# A minibinder on the strand of an acyl-CoA thioesterase

Target, an acyl-CoA thioesterase from Alicyclobacillus: MDNYRFHHELRVRFSEVDGQGIVFNAHYLSYLDIAFAEYLRRELQLSSGMPRTVLAKSTLQFRQPAKFDDVLQIWVRTHRIGTSSMTVSFLITREDEVLFEAEHIYVYVNEDGQPQPVPELWRQTIEAYEQGR

Starting binder, 71 residues: MIKLKIRENGRPMLVAESKKYNYYVEAVGPNKFMLTQLEKPEKQPKAAHVRFSNNLEKILKVLEEFIKETE

The site is a target strand running from V54 to F62, with the helical residues N25 and L29 nearby. The binder lays its fifth strand and the preceding loop alongside it. Backbone hydrogen bonds join binder K46, A48, V50 and F52 to target F62, L60, S58 and A56, respectively.

All structures and binding effects here come from computation, not experiment. Each candidate makes its changes to the incumbent, the best binder so far, and is compared with it.

## The pairing strand and its ends

The first candidate is L38V/A47F. Binder L38 only grazes target N25, and A47 only grazes target L60, Q61 and F62. Predicted binding is about the same, so the starting design stays. F47 rests against target T59 and V38 has no lasting contact. Binder H49 turns from target T59 toward K57 and S58, while binder A48 and R51 lose packing, so gains and losses may cancel.

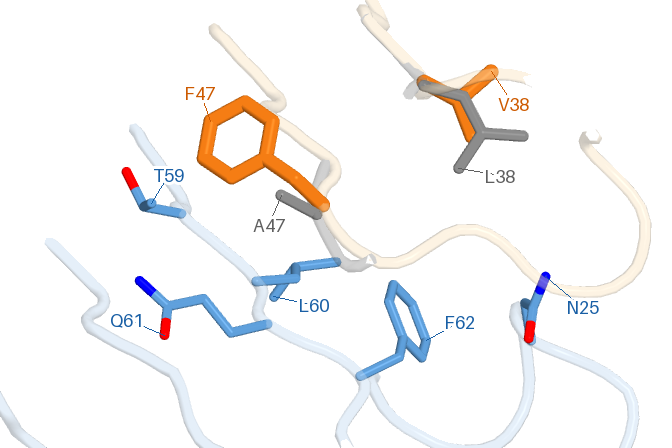
L38V/A47F near target N25 and T59 to F62, with old side chains gray, new ones orange and target residues blue. Each close-up shows one of several predicted models, with close polar atoms joined by dashes; a bond that most other predictions lack is treated as absent in the text.

K43D/A47R replaces a loop lysine that brushes target Q20, along with the same alanine. Following these changes, the binder is expected to hold less tightly. No reliable pose emerges, so neither new charge can be singled out.

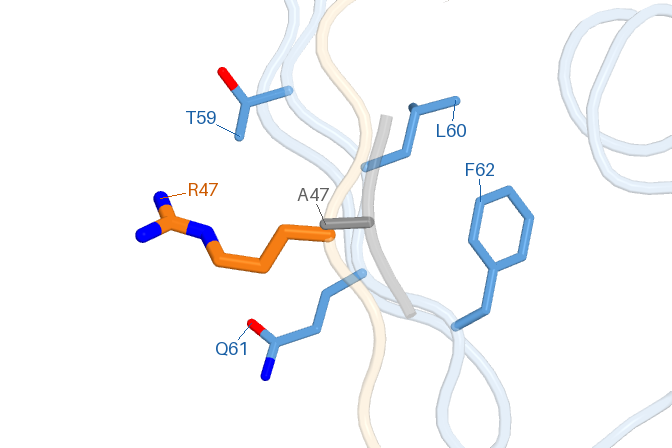
A47R beside target T59, L60, Q61 and F62.

A47L alters that lightly touching alanine alone. The predicted affinity is far lower, and the binder cannot be placed with confidence. Size seems an unlikely cause, since the larger phenylalanine is accommodated; the contacts offer no explanation.

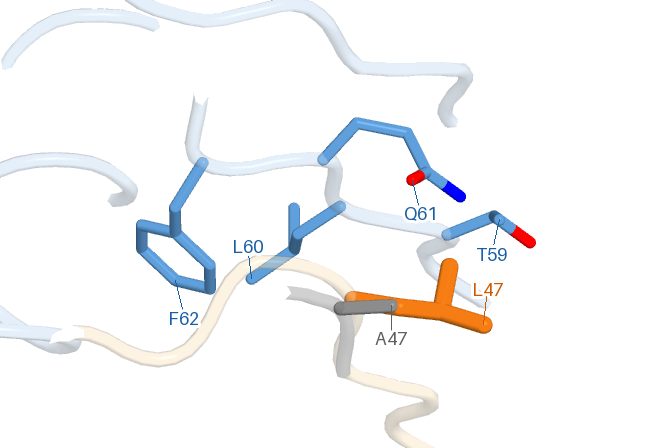
A47L, laid onto the earlier pose, beside target T59 to F62.

P45K/F52V alters both ends of the interface, where P45 leans on target F62 and F52 covers target L55 and A56. Computed affinity falls sharply, and the pose is uncertain. Losing either nonpolar contact could be responsible.

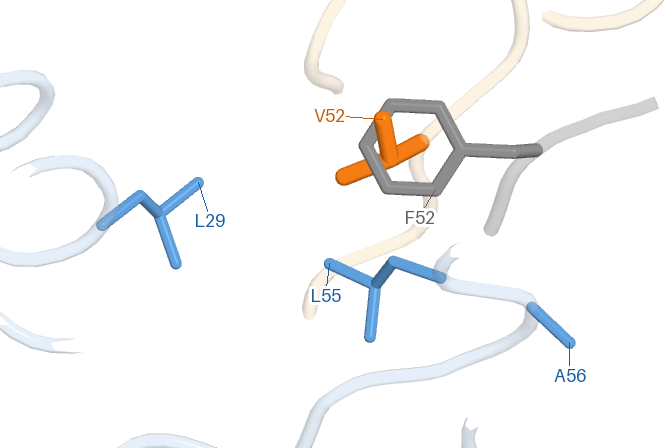
F52V with target L29, L55 and A56.

A47L/F52H combines the leucine with a polar ring in place of the phenylalanine over target L55 and A56. The binder is predicted to bind more loosely. There is no dependable pose, and because A47L already fares poorly alone, this says little about histidine.

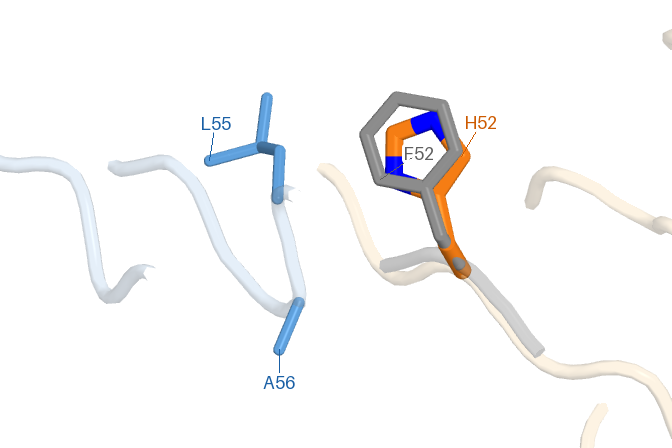
F52H beside target L55 and A56.

## The middle and far end of the strand

A47F/V50L enlarges the alanine and a valine that meets target S58 only through the backbone. This candidate is predicted to be tighter and becomes the incumbent. F47 lies against target T59, while L50 keeps the hydrogen bond and reaches target L29 and S58; binder A48 loses contact with target F62. Since A47F brought no net gain alongside L38V, leucine's longer nonpolar reach is the likelier cause, though it is not isolated.

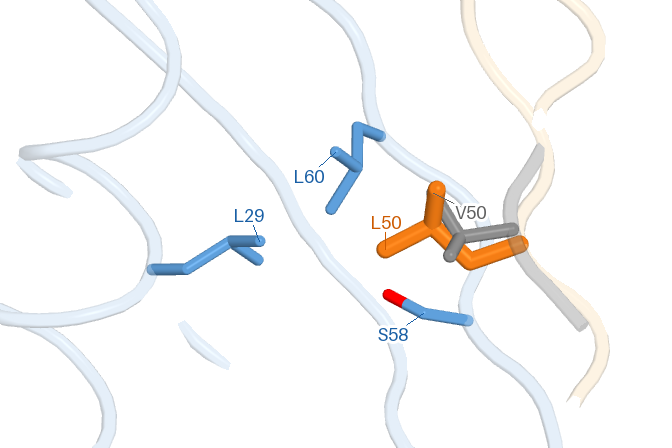
V50L among target L29, S58 and L60.

L50A cuts back the side chain now touching target L29 and S58. Binding is predicted to weaken. The backbone bond survives, but the leucine's packing is gone and the pose shifts. New contacts from binder A48 and H49 do not compensate, which suggests that reaching the helix matters.

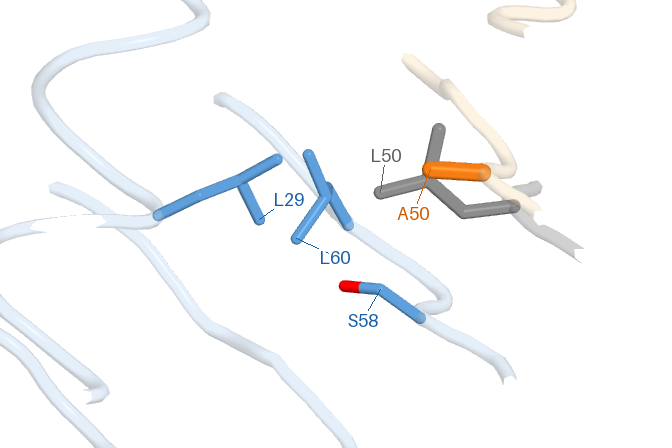
L50A with target L29, S58 and L60.

P45H/F52I replaces the proline against target F62 and the ring over target L55 and A56. Modelled affinity is much lower, with no trustworthy pose. Isoleucine's nonpolar character does not rescue the pair, but either change could be the cause.

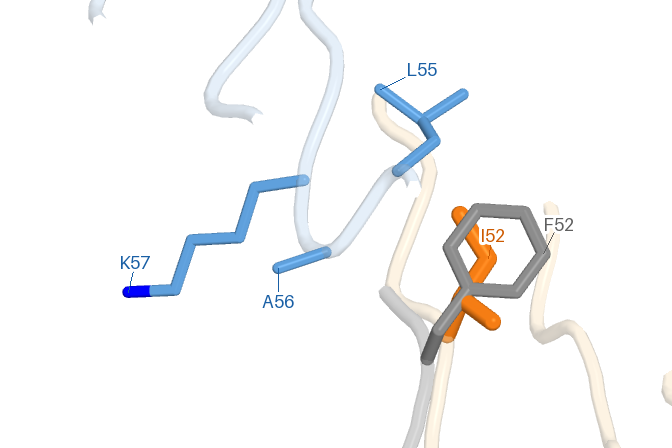
F52I near target L55, A56 and K57.

L50M/F52R exchanges the leucine at target L29 and S58 and the phenylalanine at target L55 and A56. Predicted affinity drops. M50 preserves the leucine's contacts, whereas R52 keeps only the backbone bond. The charged side chain's failure to cover that nonpolar patch is the more plausible cause.

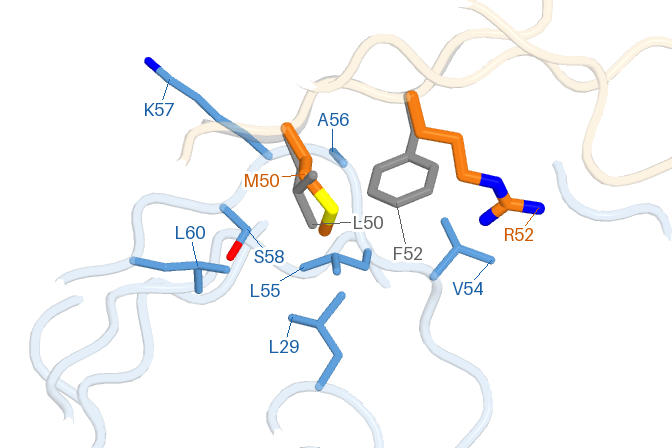
L50M/F52R with target L29, V54 to S58, and L60.

R51Q/F52Y removes a positive charge lying against target K57 and adds a hydroxyl to the ring over target L55 and A56. The binder is expected to bind about as before, and the incumbent stands. Q51 and Y52 both keep their predecessors' packing. Tyrosine appears to be a workable substitute, while removing the like charge brings no evident gain in this pairing.

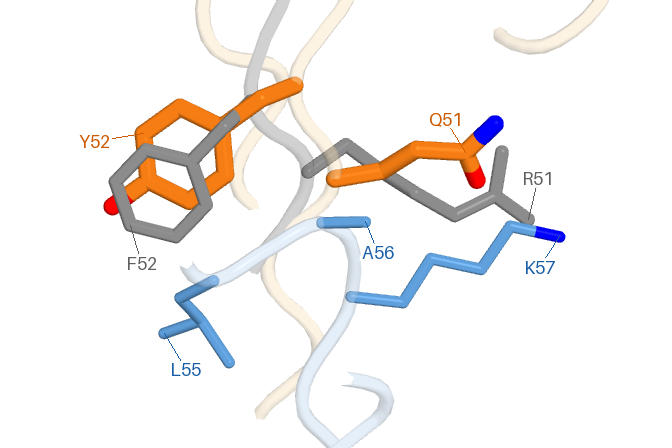
R51Q/F52Y beside target L55, A56 and K57.

F52N changes only the residue covering target L55 and A56. This candidate is modelled as far looser, and its placement is unresolved. The single change shows the position's importance: a small polar amide presumably cannot replace a broad nonpolar face.

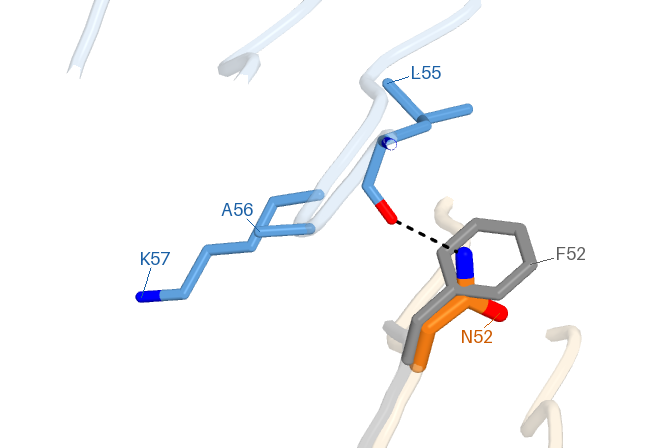
F52N near target L55, A56 and K57.

H49Y/R51E replaces a histidine that touches and hydrogen-bonds to target T59, and the arginine beside target K57. Following these changes, the binder is expected to hold more tightly, and it becomes the incumbent. Y49 and E51 both lie against target K57. An aromatic ring suits lysine's long hydrocarbon stem, and glutamate turns repulsion into potential attraction, although no salt bridge appears. Either or both may supply the gain.

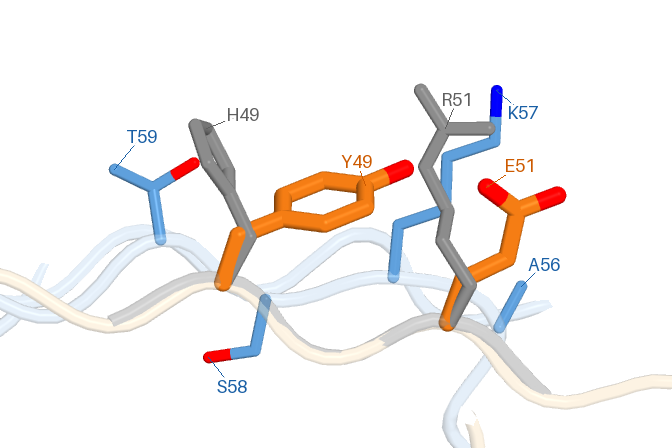
H49Y/R51E along target A56, K57, S58 and T59.

Y49E/F52K puts charges in place of the rings against target K57 and L55. Computed affinity is far lower, and no convincing pose is found. An extra acid for the target's lysine apparently cannot offset the loss of both aromatic surfaces.

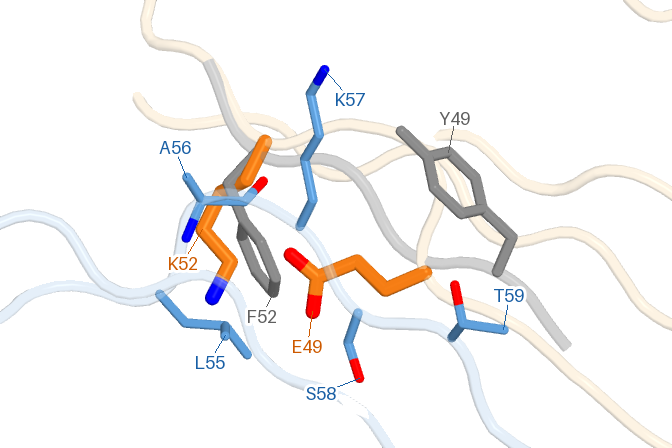
Y49E/F52K, laid onto the earlier pose, along target L55 to T59.

## The neighbouring strand, the rings and the loop

K32R alters a lysine on the binder's fourth strand that has no persistent target contact. Predicted affinity rises, making this the incumbent. R32 hydrogen-bonds to the backbone of target L55. Arginine keeps the charge, and its longer reach and broader hydrogen-bonding tip probably allow it to secure this end of the interface.

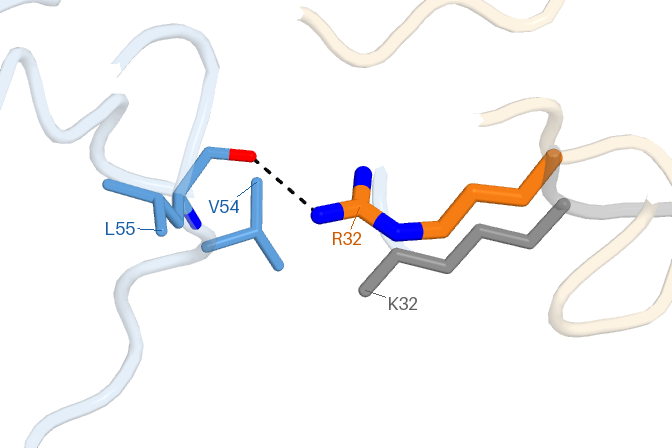
K32R near target V54 and L55.

Y49H/F52M replaces the tyrosine against target K57 and S58 and the phenylalanine over target L55 and A56. The binder is predicted to hold the target more loosely. M52 retains the contacts, H49 trades packing for a hydrogen bond to the backbone of target S58, and binder E51 forms a salt bridge with target K57. These polar gains seem worth less than the larger rings, though the two losses cannot be separated.

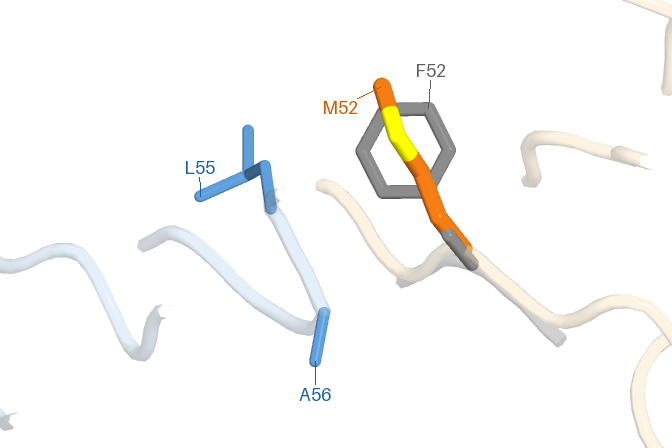
F52M beside target L55 and A56.

P45M changes the loop proline resting on target F62. In predicted affinity the candidate is about level with the incumbent, and it is not kept. M45 touches both F62 and N25 of the target. Proline is evidently replaceable, and the added contact may be offset by a more flexible loop.

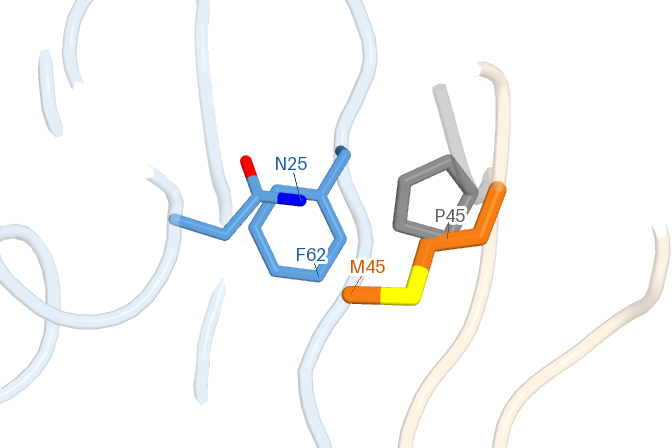
P45M with target N25 and F62.

P45H/K46N replaces that proline and the lysine whose backbone bonds to target F62. Binding is predicted to be much weaker. N46 keeps the bond, but H45 scarcely reaches the target's ring, and the pose shifts, moving binder L50 from target S58 toward L60. Lost nonpolar contact at position 45 is a plausible cause, though K46N may contribute.

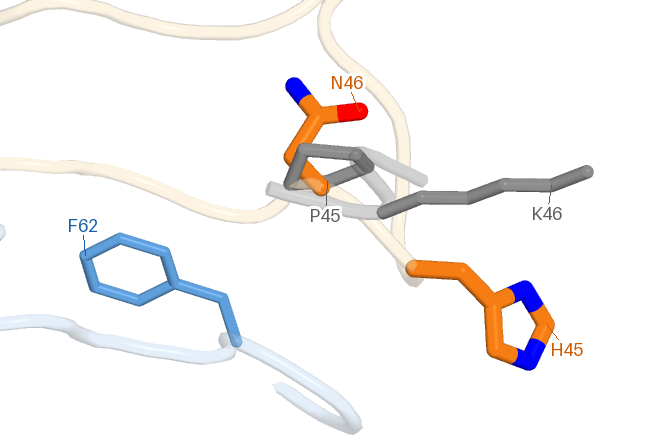
P45H/K46N near target F62, with the old binder laid onto the new pose.

R32M removes the side chain that hydrogen-bonds to the backbone of target L55. Modelled affinity is far lower. M32 makes no lasting contact, and packing rearranges elsewhere, with binder P45 leaving target F62. Methionine cannot donate the bond, and since lysine also lacks it yet seems less costly, the positive charge may matter too.

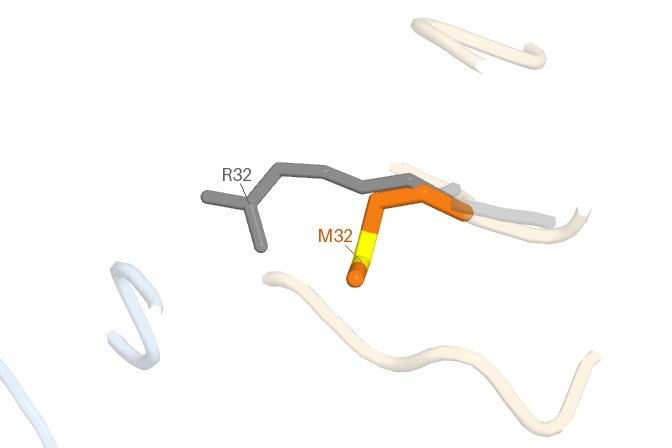
R32M, with the old binder laid onto the new pose and no target residue close enough to draw.

Y49N shrinks the residue lying against target K57 and S58. Predicted affinity falls. N49 only skims target S58 and T59 and no longer reaches K57, which suggests that the tyrosine's broad surface contributes in its own right.

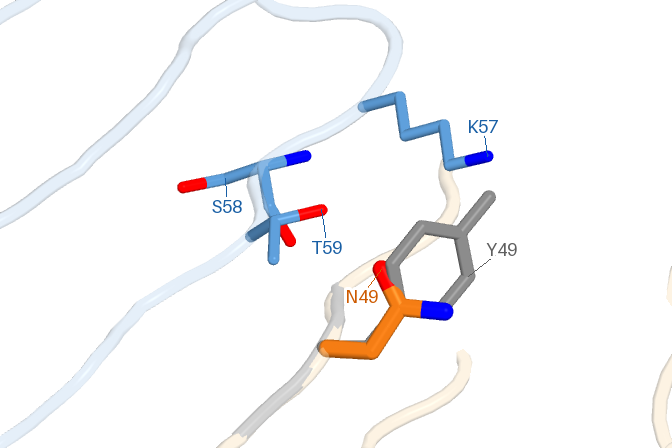
Y49N beside target K57, S58 and T59.

## What the target wants

The best design carries K32R/A47F/H49Y/V50L/R51E. It is predicted to bind far better than the start, with a confidently modelled interface.

Final binder: MIKLKIRENGRPMLVAESKKYNYYVEAVGPNRFMLTQLEKPEKQPKFAYLEFSNNLEKILKVLEEFIKETE

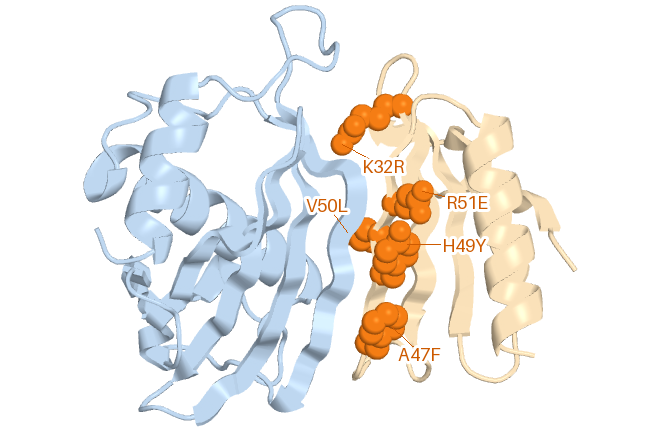
The final complex, with the target pale blue, the binder pale orange and the changed side chains as orange spheres.

The predictions favor a binder strand paired with the target's through the backbones of positions 46, 48, 50 and 52. Binder position 52 needs a broad aromatic face over target L55 and A56, with phenylalanine retained and tyrosine apparently tolerated. Position 50 needs a nonpolar side chain long enough to reach target L29, such as leucine. Position 32 is best as arginine, bonding to the backbone of target L55.

Around target K57, the predictions favor tyrosine at binder position 49 and glutamate at 51, though the glutamate's own share is unknown. Proline or methionine at 45 suits target F62, and phenylalanine at 47 fits against target T59 without a demonstrated benefit of its own.

The single changes predicted to weaken binding, and so best avoided, are leucine at 47, alanine at 50, asparagine at 49 or 52, and methionine at 32. Charged or β-branched residues at 52, and histidine or lysine at 45, also look unfavorable, but only on the evidence of paired changes.